# Shaping an antibody interface on a DUF4160 protein

The surface covered by this antibody Fv combines a face of strands, bearing lysine and arginine side chains, with a neighbouring acidic loop and the N-terminus. It belongs to the target, a bacterial DUF4160 domain-containing protein. All structures and binding outcomes here are computed rather than measured.

Target: MPTVLRVGPYRFFFYAGDYDEPPHIHVERESRTAKLWHDPVRLERSGGFSRAETQKIGRLVEQHKASLLRSWDEFFND

Starting Fv: VH: EVQLVESGGGLVQPGGSLRLSCAASGFTISDYYIHWVRKAPGKGLEWVARISPRWGVTRYADSVKGRFTISADTSKNTAYLQMNSLRAEDTAVYYCSRFDPDYYKGLDYWGQGTLVTVSS VL: DIQMTQSPSSLSASVGDRVTITCRASQDIDDELAWYQEKPGKAPKLLIYSASSLYSGVPSRFSGSRSGTDFTLTISSLQPEDFATYYCQQHYSKLWTFGQGTKVEIK

The predicted pose of the binder on its target:
């Protein structure tokens, strides 16, 4: 699961098998995880993050959206 | 309680067809990928096919591509494997299993399997 | 296709032994690898996911590790219920593949 971005305590990554789904990003901090879509940016699933933390993660995904989508396209679409 | 139950196995002649069912309970199949994995006598596990019912994406092993079709009916919470042009080498126990694309914890729940025998 | 090569194909061991099974991927698969246990007449059971994470309810004597494309399943002290066939499996590519299996038998 390649790391795409690190911002503070957060690791942003995707699984190589993710090409069966629309563009998204997984986020982890220690044992906590989340999955978010890009169009629009919205939470699909959270494991252990608080509501306030998922809102912060959503803002980070929005801020870095172009870079995250570029990494997605480079990995899955060539 | 998460459960998958396979059915539809049996004896069929070469060139014949069978449809396997994978009835799921305790979870909604549209939240998961559903997989078929088989084990032939004296051989190891072989991945056969998967479906994402939510996104409609299917994938097949080369050994079955063009002969097998995986499908899902989300209203019945059931996946299917349509097996056509069956060959002796398709003889196996067929398992269905699920995979969570949000957490990637492997094939965590499996059914008991259904036996398919392709013989004259 | 990504080939998964397990070693050994079989082994004989006694209760209490430390058992090590290896799996080599034909290309980089990151940590997108799982280990399964299969007993005759029963469905496979998930043991390890993400190369090294222990699945819920699996005894702590099971562990997984990765070095590059080499993956290892270890049973620290073999128990009678551990005599089974073990498979590695990659989910890195579009087409998933299992190793050929390693049978652990009573010595």
């Amino acid at each position: 699961m390649p790391t795409v971005l690190r911002v503070g305590p957060y690791r942003f990554f995707f699984y190589a098998g993710d090409y069966d789904e629309p563009p998204h990003i997984h986020v982890e901090r220690e044992s906590r995880t989340a999955k978010l879509w890009h169009d629009p940016v919205r939470l699909e699933r959270s494991g252990g993050f608080s509501r306030a933390e998922t809102q912060k993660i959503g803002r980070l995904v929005e801020q870095h959206k172009a870079s995250l989508l570029r990494s997605w396209d480079e990995f899955f679409n060539d | 309680e998460v459960q998958l139950v396979e059915s539809g196995g049996g004896l069929v002649q070469p060139g014949g067809s069978l449809r396997l069912s994978c009835a799921a309970s305790g979870f909604t199949i549209s939240d998961y990928y559903i997989h078929w994995v088989r084990k032939a006598p004296g051989k190891g596990l072989e991945w056969v096919a998967r479906i994402s019912p939510r996104w409609g994406v299917t994938r097949y092993a080369d050994s079955v591509k063009g002969r097998f079709t995986i499908s899902a009916d989300t209203s019945k919470n059931t996946a299917y494997l349509q097996m056509n042009s069956l060959r002796a080498e398709d003889t196996a126990v067929y398992y269905c299993s699920r995979f969570d694309p949000d957490y990637y914890k492997g094939l965590d729940y499996w059914g008991q399997g259904t036996l398919v025998t392709v013989s004259s | 296709d990504i080939q998964m090569t397990q070693s050994p194909s079989s082994l004989s061991a006694s209760v209490g032994d430390r058992v090590t099974i290896t799996c080599r991927a034909s290309q980089d698969i990151d940590d997108e690898l799982a280990w399964y246990q299969e007993k005759p007449g029963k469905a496979p059971k998930l043991l390890i996911y993400s190369a090294s994470s222990l699945y819920s309810g699996v005894p702590s004597r099971f562990s997984g590790s990765r070095s590059g494309t080499d993956f290892t399943l270890t049973i620290s002290s073999l128990q009678p219920e551990d005599f089974a066939t073990y498979y590695c499996q990659q989910h890195y590519s579009k087409l998933w593949t299992f190793g050929q299996g390693t049978k652990v038998e009573i010595k």

Numbering runs sequentially along each chain. Binder residues and substitutions carry VH or VL, and unlabelled residues belong to the target. Each design is built on and compared with the reference, the best design so far.

## The strand face and the acidic loop

The VH D102Y/Y104H variant is predicted to bind more tightly than the starting Fv. In CDR-H3, VH D102 forms salt bridges with K35 and R45 but sits near the like-charged E44. Tyrosine instead lies across T33, A34, K35 and R45 and hydrogen-bonds to T33 and the G47 backbone, while VH H104 keeps the Y15 contact and the hydrogen bond to D18. Broader coverage of the strands may outweigh the lost charge pairs, though the two substitutions are not separated. This design becomes the reference.

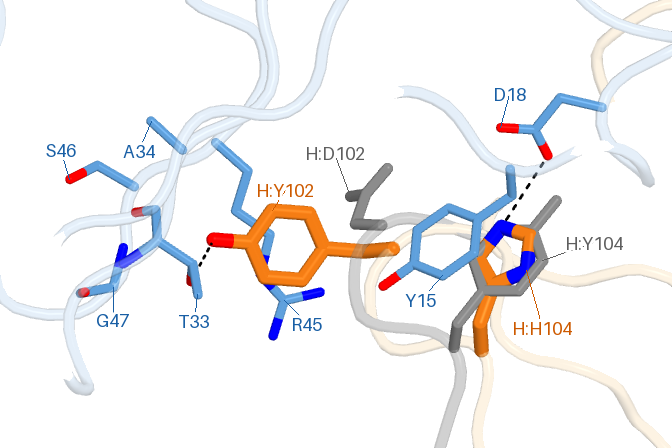
VH D102Y/Y104H is shown with target Y15, D18, T33 and R45, with old side chains gray, new ones orange and target residues blue. Here and below, any dashes link polar atoms that lie close in one sampled model; some don't hold up in repeat predictions, and the text doesn't count them.

Adding VH W55R/H104Y should make binding far weaker. In CDR-H2, VH W55 rests against P22 and W37, whereas arginine reaches only P22. The restored VH Y104 hydrogen-bonds to the backbone of D18 rather than its side chain. Losing the contact between the two tryptophans is one plausible cost.

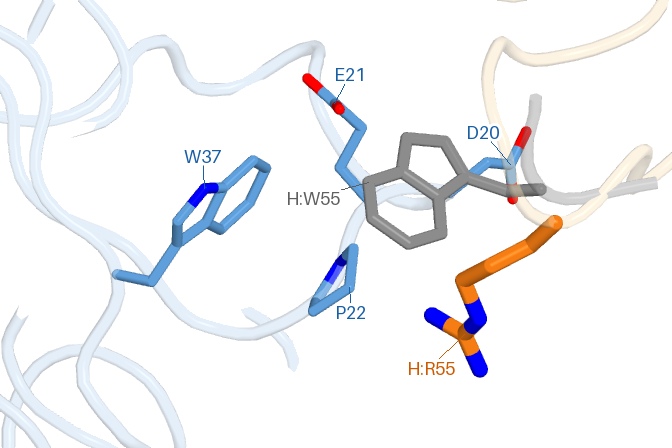
VH W55R is shown with target E21, P22 and W37.

The VH Y33H/D100Q variant is expected to be a weaker binder than the reference. In CDR-H1, VH Y33 touches D20 and hydrogen-bonds to E21, while the shorter histidine only grazes E21. VH position 100 only brushes R45 with either side chain, so the lost reach of tyrosine is the more visible explanation.

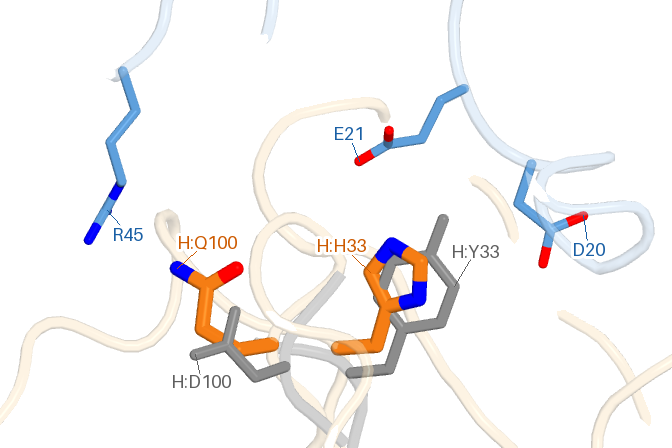
VH Y33H/D100Q is shown with target D20, E21 and R45.

Against the reference, VH V57A/VL D31I is predicted to bind about equally well. VH A57 still meets D20, and VL I31 settles against M1, which the aspartate only skims, but VH Y33 loses its D20 contact. These changes may be minor or may cancel, and neither substitution is kept.

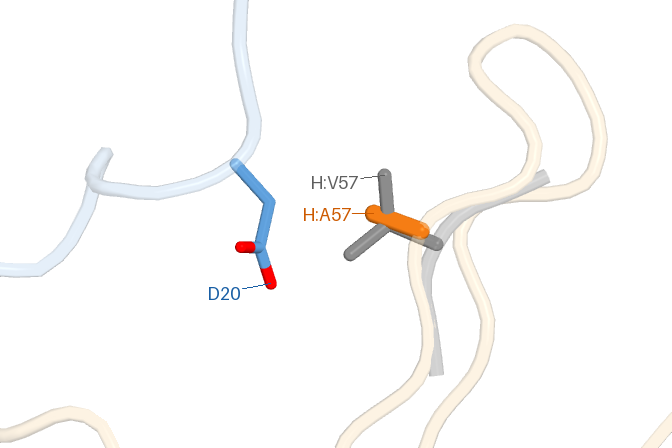
VH V57A is shown with target D20.

## The N-terminal edge

Introducing VL D30T/Y92V should tighten binding. In CDR-L1, VL T30 preserves the hydrogen bond to the M1 backbone, and VL D31 regains one. In CDR-L3, VL V92 keeps the tyrosine's contact with A16, gives up F75 and forms a backbone hydrogen bond to Y19. A smaller side chain may let the loops sit closer. Both substitutions enter the reference.

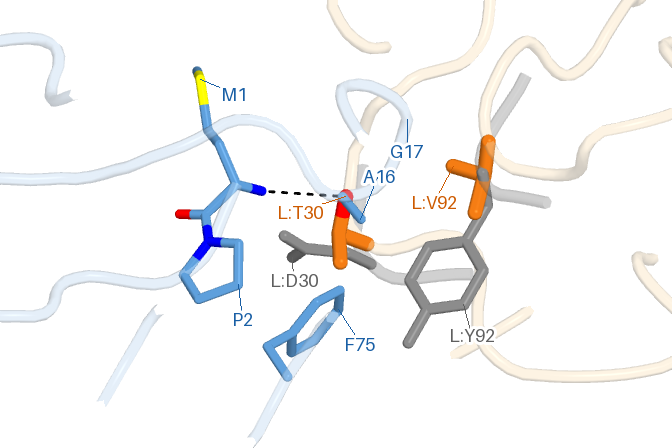
VL D30T/Y92V is shown with target M1, A16 and F75.

## The patch around K35 and R45

The VH R59Y/Y102N variant is a weaker binder in the prediction. In CDR-H2, VH Y59 replaces a salt bridge to D20 with a hydrogen bond. VH N102 hydrogen-bonds to K35 and touches R45 but leaves T33, A34 and G47. Either the lost charge pair or the reduced coverage could be responsible.

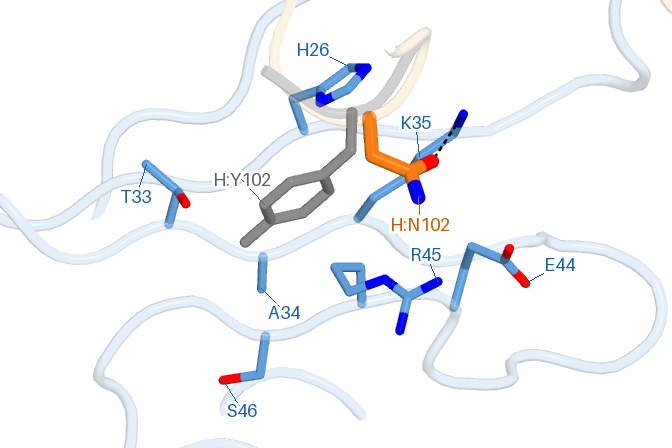
VH Y102N is shown with target T33, A34, K35 and R45.

Compared with the reference, VH P101G/Y102W is predicted to bind more weakly. Glycine, like proline, makes only glancing contacts at VH 101. VH W102 covers much of the patch but loses A34 and the tyrosine's hydrogen bonds. The larger ring may fit less well, or glycine may loosen CDR-H3.

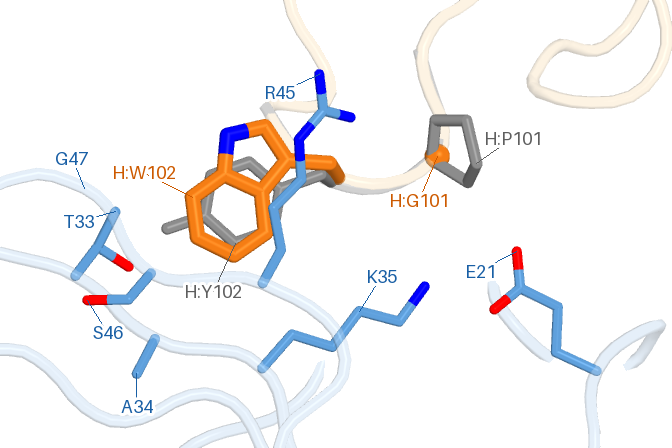
VH P101G/Y102W is shown with target E21, T33, K35 and R45.

Adding VH Y102W/VL E32R should weaken binding greatly. Tryptophan again spreads over the strands without hydrogen bonds. In CDR-L1, VL E32 hydrogen-bonds to the backbone of A16 and G17, while arginine merely lies against Y15 and A16. A carboxylate can accept bonds from backbone NH groups and arginine's side chain cannot, which may explain the larger loss.

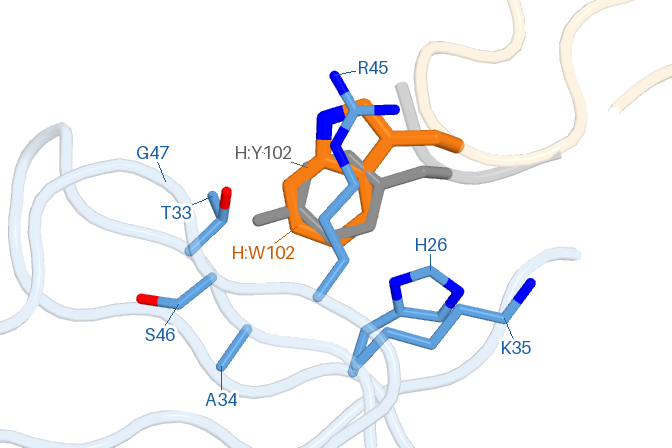
VH Y102W is shown with target T33, K35, R45 and S46.

The VH V57T/Y102E variant is expected to be a weaker binder. VH T57 keeps the D20 contact. VH E102 forms a salt bridge with R45 but abandons T33, A34 and G47, suggesting that complementary charge does not make up for the ring.

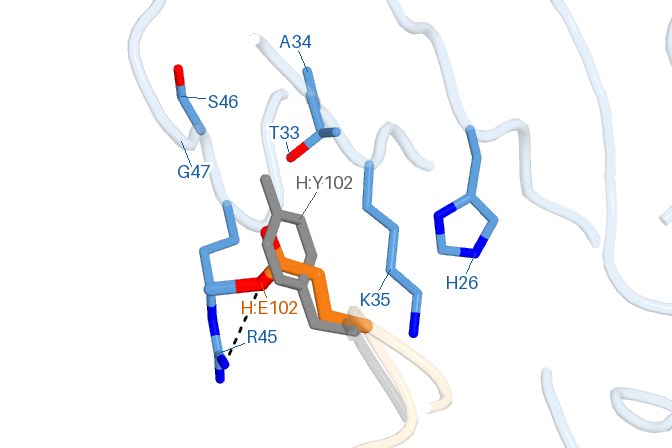
VH Y102E is shown with target T33, K35, R45 and G47.

Set against the reference, VH Y102F/VL H91M is predicted to bind more tightly. VH F102 lacks the tyrosine's hydrogen bonds yet contacts T33, A34, K35, R45, S46 and G47, and VH Y103 now reaches T33. The hydroxyl therefore appears dispensable. VL 91 only grazes G17 before and after, so contacts do not reveal its contribution. The pair is carried forward.

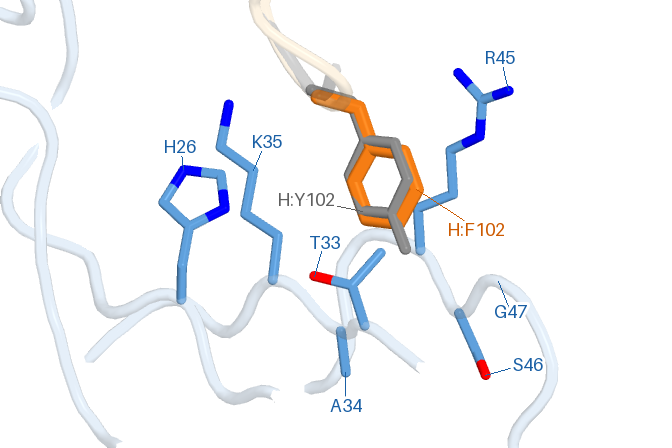
VH Y102F is shown with target T33, A34, K35, R45, S46 and G47.

## Across the heavy- and light-chain contacts

Adding VH R54I/VL V92A should leave binding about the same. In CDR-H2, isoleucine has no lasting target contact, removing both a salt bridge with E44 and a close approach to the like-charged R42, effects that may offset each other. VL A92 touches A16 more lightly than valine does. The reference is unchanged.

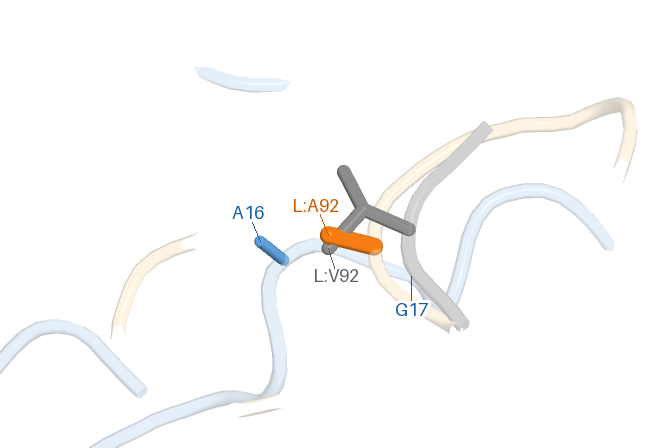
VL V92A is shown with target A16 and G17.

The VH Y33L/F102L variant is predicted to be a weaker binder. VH L33 loses the tyrosine's hold on D20 and E21, and VH L102 falls short of S46 and G47. Hydrophobicity alone seems insufficient, although either ring could account for the loss.

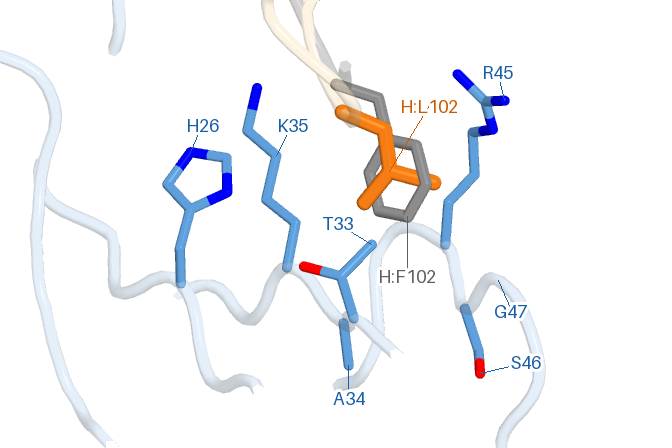
VH F102L is shown with target T33, R45, S46 and G47.

Relative to the reference, VH P101K/VL E32Q is expected to bind more weakly. VH K101 gains a salt bridge with E21, but VH Y33 loses its hydrogen bond to that residue. VL Q32 keeps the bond to the A16 backbone and loses those to M1 and G17. The new charge pair apparently fails to repay these losses.

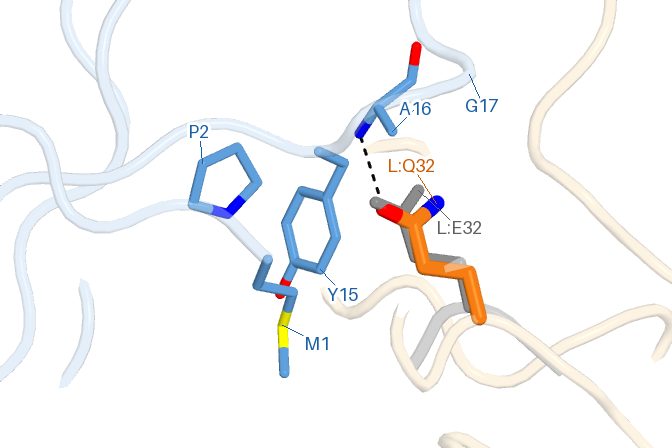
VL E32Q is shown with target M1, A16 and G17.

Introducing VL E32Y/K94G should make binding far weaker. VL Y32 touches M1, Y15, A16 and G17 but makes none of the glutamate's hydrogen bonds. In CDR-L3, VL G94 trades the lysine's packing against Y19 for a backbone hydrogen bond. As with arginine and glutamine at VL 32, the missing carboxylate is a likely cost.

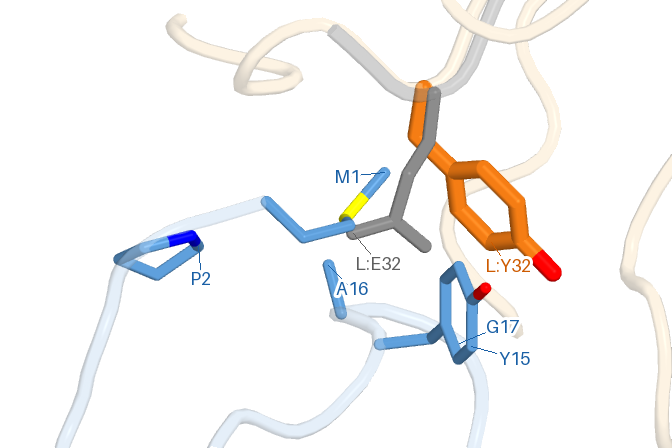
VL E32Y is shown with target M1, Y15, A16 and G17.

The VH F102D/H104Y variant, which restores both starting residues, is predicted to be a far weaker binder. VH D102 recovers its salt bridges with K35 and R45 but again sits near E44 and leaves the rest of the patch bare. VH Y104 adds hydrogen bonds to the G17 and D18 backbone, so added polar contacts evidently need not improve a design.

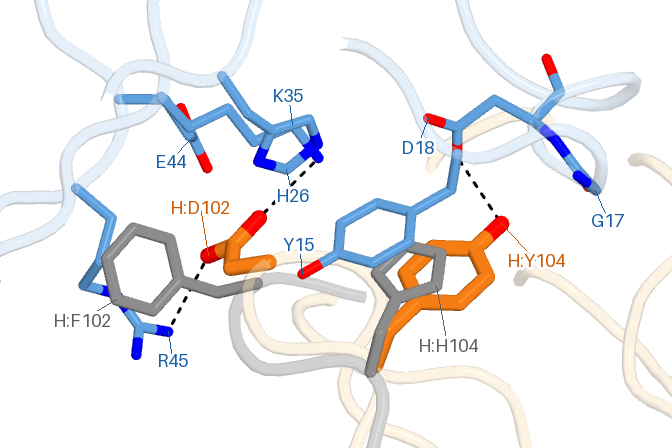
VH F102D/H104Y is shown with target Y15, D18, K35, E44 and R45.

## What the target asks of a binder

The best design carries VH D102F/Y104H and VL D30T/H91M/Y92V, and it is predicted to bind far more tightly than the starting Fv.

Final Fv: VH: EVQLVESGGGLVQPGGSLRLSCAASGFTISDYYIHWVRKAPGKGLEWVARISPRWGVTRYADSVKGRFTISADTSKNTAYLQMNSLRAEDTAVYYCSRFDPFYHKGLDYWGQGTLVTVSS VL: DIQMTQSPSSLSASVGDRVTITCRASQDITDELAWYQEKPGKAPKLLIYSASSLYSGVPSRFSGSRSGTDFTLTISSLQPEDFATYYCQQMVSKLWTFGQGTKVEIK

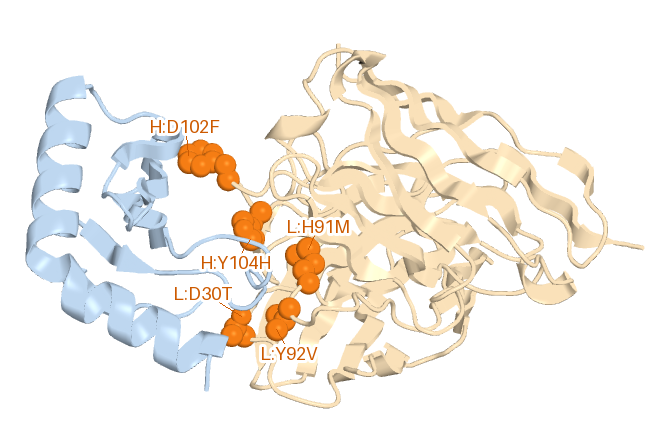
The final complex shows the target in pale blue, the binder in pale orange and the side chains that differ from the start as orange spheres.

Because substitutions come in pairs, preferences at single positions remain inferences. The predictions favor a phenyl ring at VH 102, spread across the strands from T33 to G47. Acidic residues, asparagine, leucine and tryptophan there all belong to designs that rank below those with tyrosine or phenylalanine.

Along the loop, they favor glutamate at VL 32 for the backbone of M1, A16 and G17, histidine at VH 104 for Y15 and D18, and tyrosine at VH 33 for D20 and E21. Arginines at VH 50 and 59 pair with D20, and VH W55 covers P22 and W37. Modest side chains suit VL 30 and 92, while VH 54, VH 57 and VL 31 appear tolerant.

The changes to avoid, on these predictions, are replacing VL E32 or VH P101, giving up the aromatic residues at VH 33 and 55, and trading broad contact with the strands for a salt bridge.